# A nanobody against a bacteriocin-protection protein

The nanobody covers the N-terminal stretch of its target, one side of the adjoining helix and nearby loops. That target is a bacteriocin-protection protein from the Terrabacteria group.

Target sequence: MILFPDAAAWRDWLADHHGTDTEVWVVLAKKGTTEPTSLTYEQALEEALCYGWIDGLTRRRDAGTYLQRYTPRRPRSAWSARNVARVARLREQGRMQPAGLAAAERRCAPRPAPGETR

Starting nanobody: EVQLLESGGGEVQPGGSLRLSCAASGFTFSKSDLSWYRQAPGKQREWVSVIWSNGRTAYAESVKGRFTISRDNAKNTLYLQMSSLRAEDTAVYYCAKLVRNYVVLDGDDADYWGQGTLVTVKP

Predicted starting complex, target first:
């Protein structure tokens, strides 16, 4: 379980760990909370998608915060329409990272045929 | 060289108060994120509190409302004011300097540690 003070700290963790870690539980701020963290659900999900990660289970913590599980996205997993739209927006903003772009491509990539280029 | 020296531990009765200090040197104190951890006999070291360089604070649920972390940048000193102490608070308390801009709550992921100071709350 990790406490990030804000979205920038969460992004830095993802940059360093997205390729080697398999899960993390993140402390998220409920509506109106700025202490002990300002990291909201939307912010956390946007940064995770940039690195090919996705939200999962939640867990109770206290009156102002909760825990959210993040994991790498499985190849060819189904994406919600909202997450497809988020990725499109993040891509337009230039925020998507190589791992996130690869995860988005694997969702929709056609199966390559052997010898197709010839 | 990073140096951290805790002091202020001792014996106290339940409901009592203690103030721990951590004298720091070898780094830019005012720009550093600082934390307290503790380790009870036979248990893993656990996070207690953090104070970020911007002055924001956070606490473990078990100490929230009873402990207050603070810093004095002029004296390069970190403090932990403990009140309403319980037997469960008996532990060696460690000052820590964080290198990363986050806190691992269920482990000891700080980069630099002090030697610790013992707090004993009598049963």
């Amino acid at each position: 379980m990790i406490l990030f003070p804000d979205a920038a700290a969460w992004r830095d963790w993802l940059a360093d760990h997205h390729g080697t870690d398999t899960e993390v539980w993140v402390v998220l701020a409920k509506k109106g909370t700025t202490e002990p963290t300002s990291l909201t659900y939307e912010q956390a999900l946007e940064e995770a998608l940039c690195y090919g990660w996705i939200d999962g289970l939640t867990r109770r913590r206290d009156a102002g915060t909760y825990l959210q599980r993040y994991t790498p996205r499985r190849p060819r997993s189904a994406w919600s329409a909202r997450n497809v739209a988020r990725v499109a927006r993040l891509r337009e903003q230039g925020r998507m990272q190589p791992a996130g772009l690869a995860a988005a491509e694997r969702r929709c990539a056609p199966r390559p045929a052997p010898g197709e280029t010839r | 060289e990073v140096q951290l020296l805790e002091s202020g531990g001792g014996e106290v009765q339940p409901g009592g108060s203690l103030r721990l200090s951590c004298a720091a040197s070898g780094f830019t104190f005012s720009k550093s994120d600082l934390s307290w951890y503790r380790q009870a006999p036979g248990k893993q070291r656990e996070w207690v509190s953090v104070i970020w360089s911007n002055g924001r604070t956070a606490y473990a649920e078990s100490v929230k409302g009873r402990f207050t972390i603070s810093r004095d940048n002029a004296k390069n000193t970190l403090y932990l004011q403990m009140s309403s102490l319980r037997a469960e608070d008996t532990a060696v308390y460690y000052c820590a300097k964080l290198v990363r801009n986050y806190v691992v709550l269920d482990g000891d992921d700080a980069d630099y540690w002090g030697q610790g100071t013992l707090v004993t709350v009598k049963p």

Every structure and binding effect here is computed rather than measured, with a model scoring each interface. Numbering runs sequentially along each chain, not by an antibody scheme, and residues are the nanobody's unless marked as the target's. Each step is made on, and compared with, the reference: the best design so far.

## CDR3 and neighboring contacts

Step 1. What do N101I and V103M do in CDR3?

Result: Predicted binding is far weaker. In the reference, N101 rests on target A9 and hydrogen-bonds to target D12, while V103 pairs backbones with target L3. Isoleucine cannot make that side-chain hydrogen bond, but the variant has no reliable placement, and neither change can be singled out.

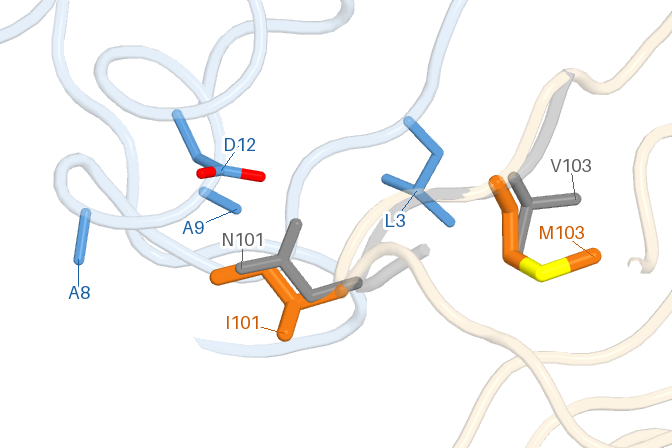
N101I and V103M near target L3, A9 and D12, with old side chains gray, new ones orange and target residues blue. The close-ups each come from a single predicted structure, whose polar contacts are dashed; a bond that most other predictions lack is treated as absent in the text.

Step 2. How does R56H in CDR2 fare alongside Y102N in CDR3?

Result: The pair is far inferior by the score. R56 originally hydrogen-bonds to the backbone of target T34, and Y102 lies against target I2, F4 and W13. Small, polar asparagine probably suits that hydrophobic patch poorly, though the new contacts are uncertain and R56H may contribute.

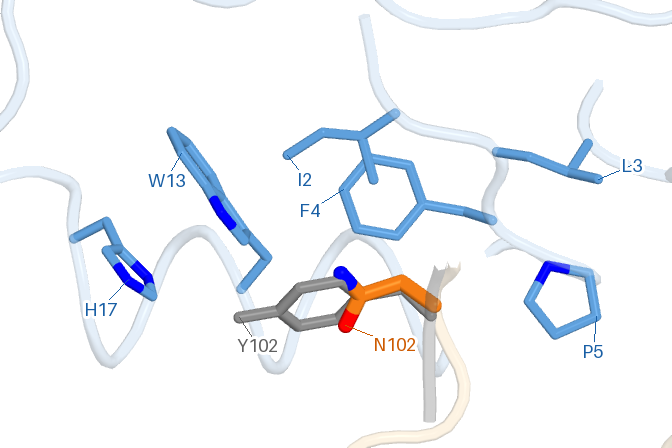
Y102N beside target I2, F4 and W13.

Step 3. What about Y102V with D106F?

Result: Predicted binding weakens sharply. Valine removes the ring from the same patch, while phenylalanine cannot reproduce the hydrogen bond from D106 to the backbone of target M1. The model finds no convincing arrangement, so either explanation is tentative.

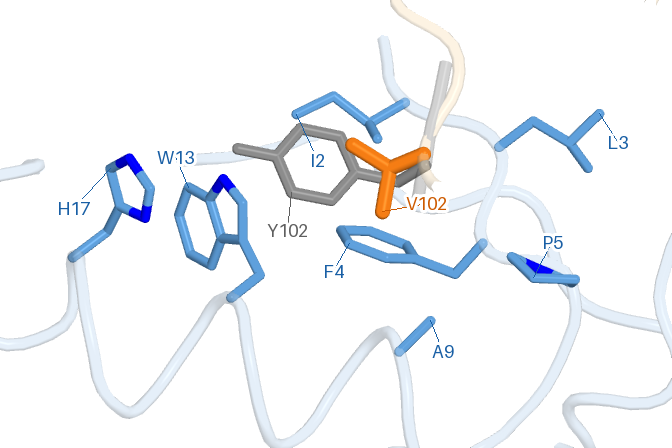
Y102V with target I2, F4 and W13.

Step 4. What follows from L105W alone?

Result: This variant scores as far inferior. L105 nestles against target M1 and L3. Tryptophan keeps the packing and backbone hydrogen bond with target M1 but loses target L3, and D106 loses its hold on target M1. The large ring seems to crowd the site.

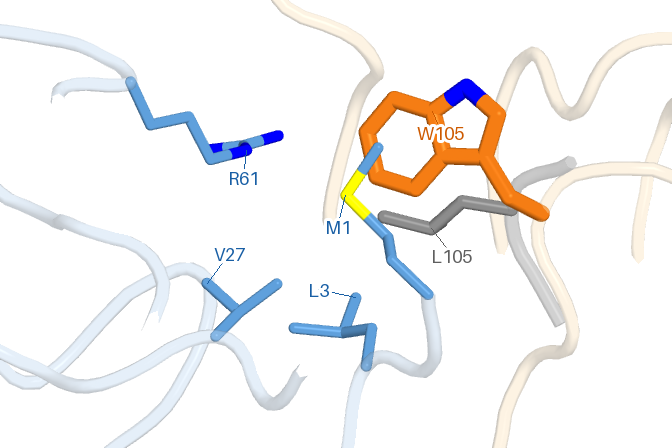
L105W among target M1, L3, V27 and R61.

Step 5. How do D109S and D111N, further along CDR3, compare?

Result: Predicted binding is stronger, and both changes enter the reference. Neither position touches the target steadily, before or after, but W52 in CDR2 now meets target L3. Removing negative charge may help indirectly; the contacts do not show how.

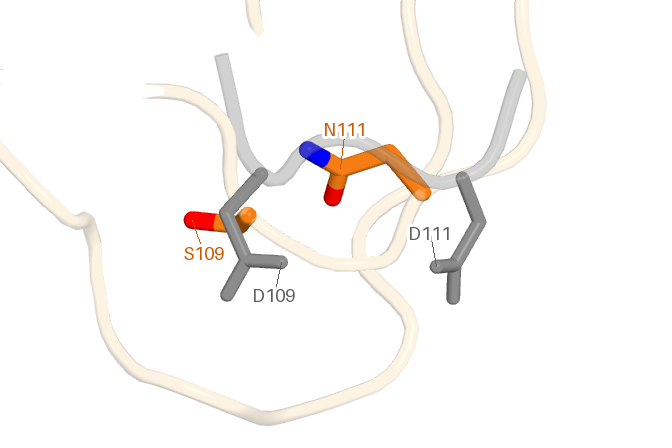
D109S and D111N, with no target residue close enough to draw.

Step 6. What does D106A do?

Result: The score is essentially unchanged, and the reference stays. Alanine only grazes target M1, where aspartate packs and hydrogen-bonds, and W52 loses target L3. Those contacts appear dispensable here.

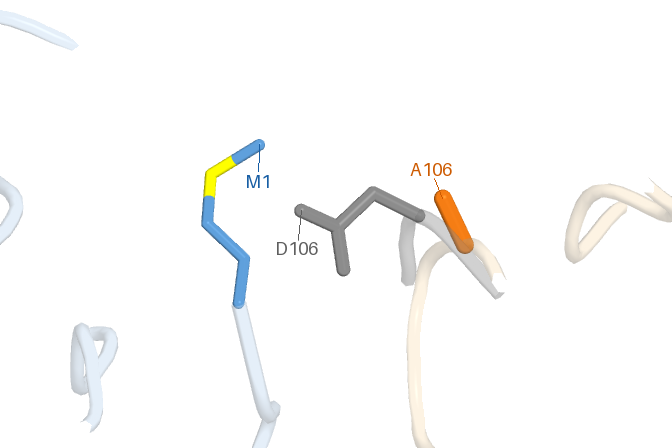
D106A next to target M1.

Step 7. How does Y102T fare?

Result: Predicted binding is much weaker. Threonine keeps contact with target F4 but gives up target I2 and W13. This isolated change suggests that the patch needs broad hydrophobic cover.

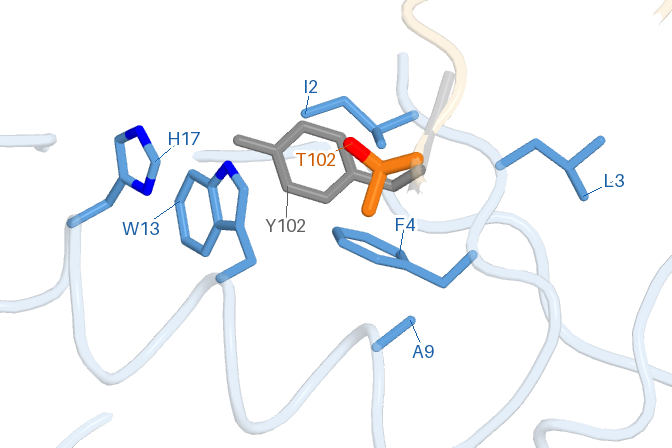
Y102T facing target I2, F4 and W13.

## CDR2 and CDR3 across the target's surface

Step 8. What happens with W52V and D106V?

Result: By the score, the variant is far inferior, and it cannot be placed with confidence. In the reference, W52 covers target L3 and P5, and D106 holds target M1. Since position 106 tolerates alanine, losing the tryptophan is the likelier cause, though it is not tested alone.

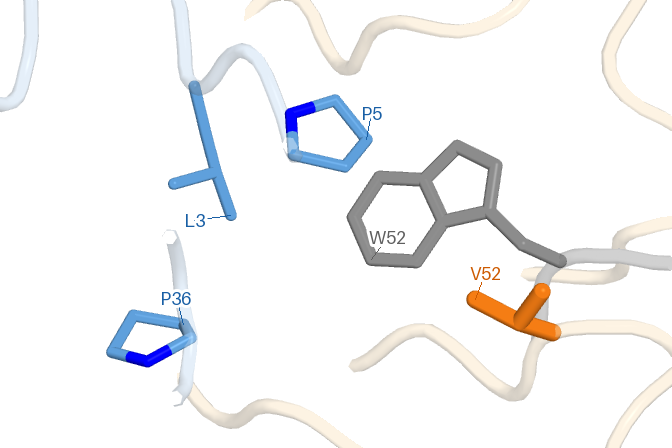
W52V near target L3, P5 and P36.

Step 9. What comes of R56Q with V103W?

Result: Much weaker binding is predicted, with no dependable pose. Glutamine lacks the charge for the salt bridge that R56 makes with target E35 in this reference. Bulky tryptophan might also disturb the backbone pairing of position 103 with target L3. The effects cannot be separated.

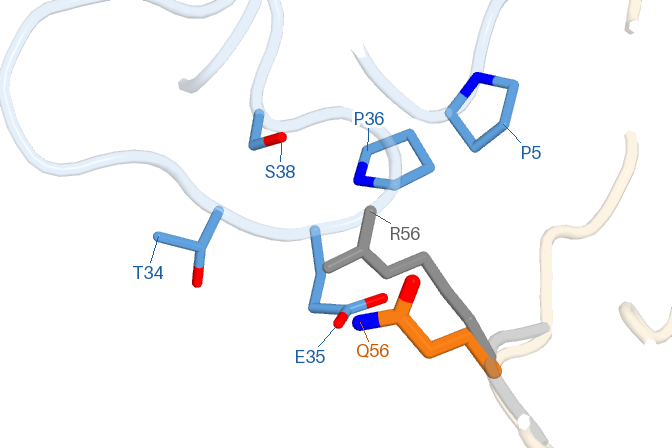
R56Q laid onto the reference pose, near target T34, E35 and P36.

Step 10. How does Y102I compare?

Result: Predicted binding is weaker, though the drop is smaller than with threonine. Isoleucine reaches target I2 and F4 but, unlike tyrosine, misses target W13. A hydrophobic side chain apparently replaces only part of what the ring supplies.

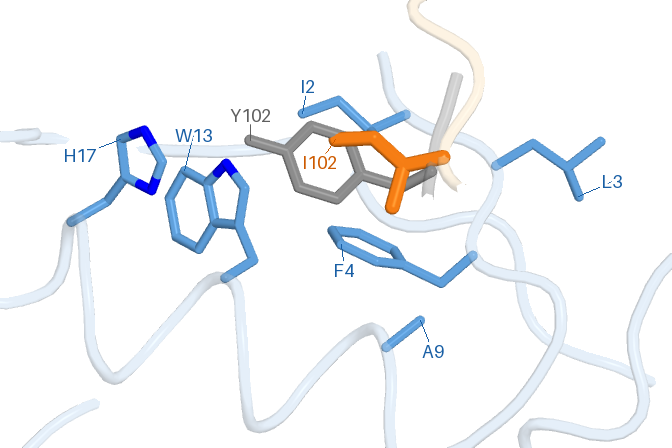
Y102I alongside target I2, F4 and W13.

Step 11. What is the effect of R56Y and R100Y?

Result: Predicted binding holds about level, and neither change is kept. Salt bridges from R56 to target E35 and from R100 to target D12 and D16 disappear, as does W52's contact with target L3. Neither tyrosine finds a steady partner. The bridges may add little net benefit, as is common where water competes for charged groups.

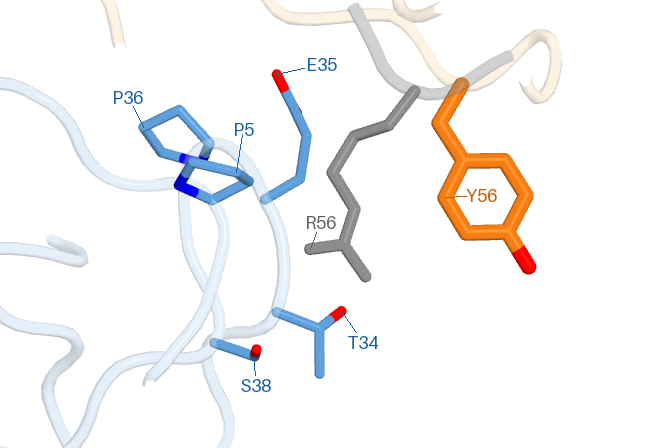
R56Y near target T34, E35 and P36.

Step 12. What do N54D in CDR2 and A110G in CDR3 do?

Result: The pair is superior by the score and joins the reference. Neither site has a lasting target contact in either design, but R56 gains a salt bridge to target D6. A shift in loop shape is plausible, with neither change individually creditable.

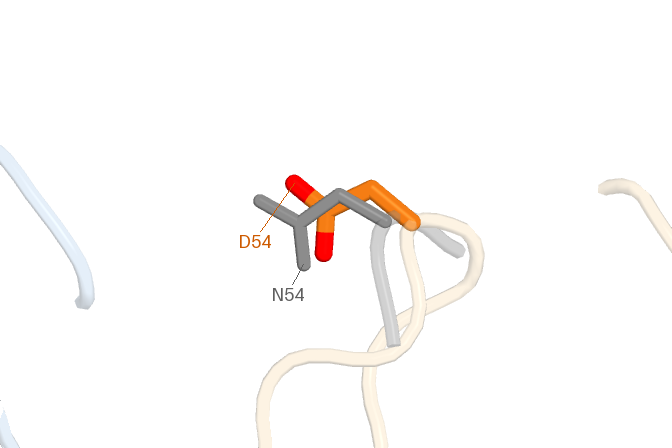
N54D, with no target residue near enough to show.

Step 13. How does A58G in CDR2 fare?

Result: Stronger binding is predicted, and the change is carried forward. Alanine sits against target P36, whereas glycine hardly reaches it. W52 gains a hydrogen bond to the backbone of target P36, and R56 trades its bridge to target D6 for hydrogen bonds to the backbones of target P5 and T34. Removing the methyl group may let CDR2 settle more closely.

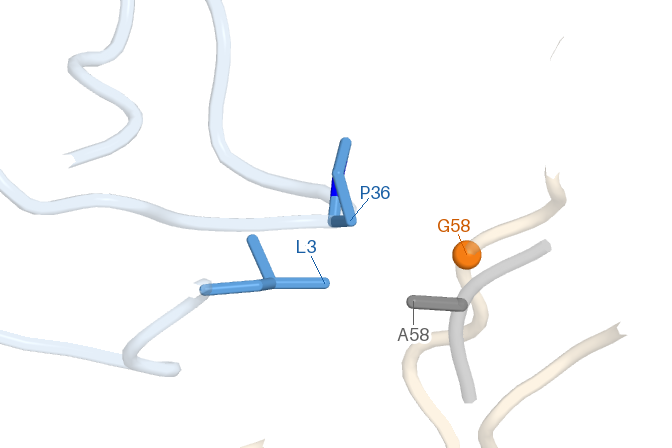
A58G beside target L3 and P36.

Step 14. What about S109G in CDR3?

Result: The score barely moves, so S109 stays. Neither serine nor glycine engages the target steadily, which fits a tolerant position.

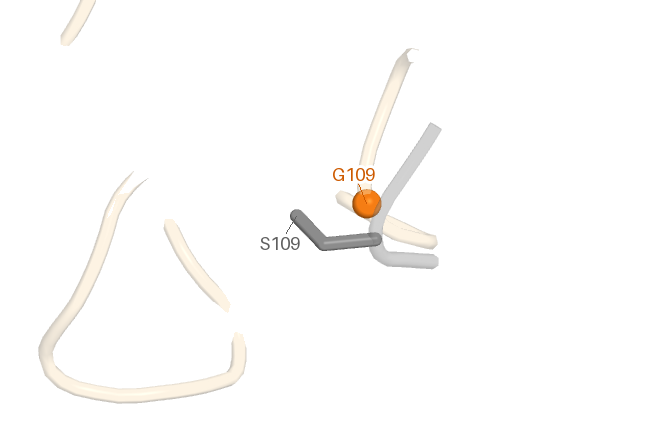
S109G, with no target residue within drawing range.

Step 15. What follows from W52L with L105M?

Result: Predicted binding becomes far weaker. Leucine at 52 keeps target P5 but loses target L3 and the hydrogen bond to target P36. Methionine preserves L105's contacts with target M1 and L3, and V103 gains packing on target L3. The losses point toward position 52 without proving it responsible.

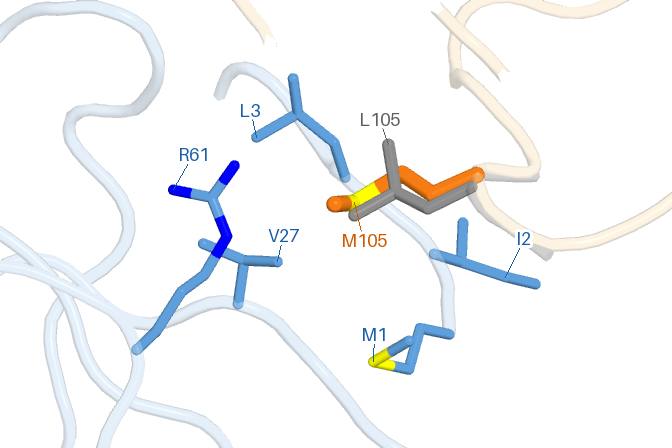
L105M among target M1, L3, V27 and R61.

Step 16. How do W52Y and T57Y in CDR2 compare?

Result: They roughly tie with the reference by the score and are not adopted. Y52 retains only target P5, while Y57 leans on target E35 in place of T57's backbone hydrogen bond. R56 loses its hydrogen bonds to target P5 and T34 and its packing on target E35, but regains the bridge to target D6. Y59 adds a backbone hydrogen bond to target E35, and E61 packs against target D62. Gains may offset losses.

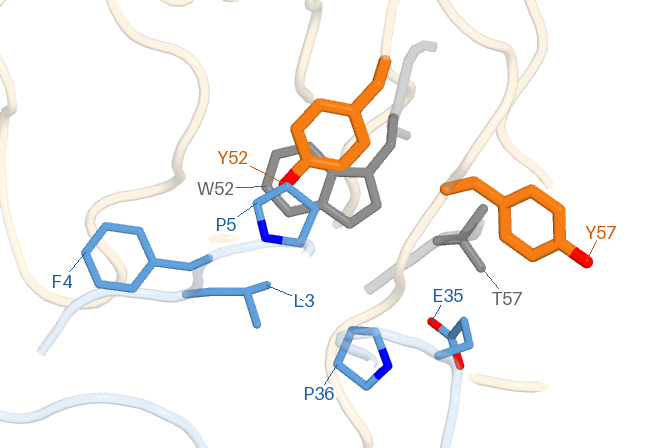
W52Y and T57Y near target L3, P5, E35 and P36.

## The whole interface

The best design comes from step 13 and carries N54D, A58G, D109S, A110G and D111N. Its interface is confidently modelled, and its predicted binding is far stronger than the starting nanobody's.

Final sequence: EVQLLESGGGEVQPGGSLRLSCAASGFTFSKSDLSWYRQAPGKQREWVSVIWSDGRTGYAESVKGRFTISRDNAKNTLYLQMSSLRAEDTAVYYCAKLVRNYVVLDGDSGNYWGQGTLVTVKP

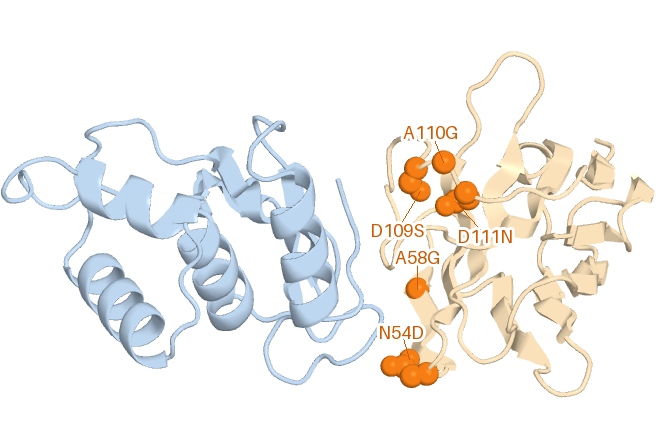
The final complex, with the target pale blue, the nanobody pale orange and side chains that differ from the start as orange spheres.

The predictions favor a CDR3 that pairs backbones with target M1 and L3 through L105 and V103. They favor an aromatic Y102 spanning target I2, F4 and W13, and a leucine-sized hydrophobic side chain at 105. In CDR2, they favor glycine at 58 and probably an aromatic ring at 52 over target P5. The paired changes at 109 and 111, and at 54 and 110, seem to help indirectly, while the charges at 56, 100 and 106 appear replaceable.

They disfavor smaller, nonaromatic residues at 102 and tryptophan at 105. Aliphatic residues at 52, isoleucine at 101 and larger side chains at 103 also look best avoided, although that evidence comes only from paired changes.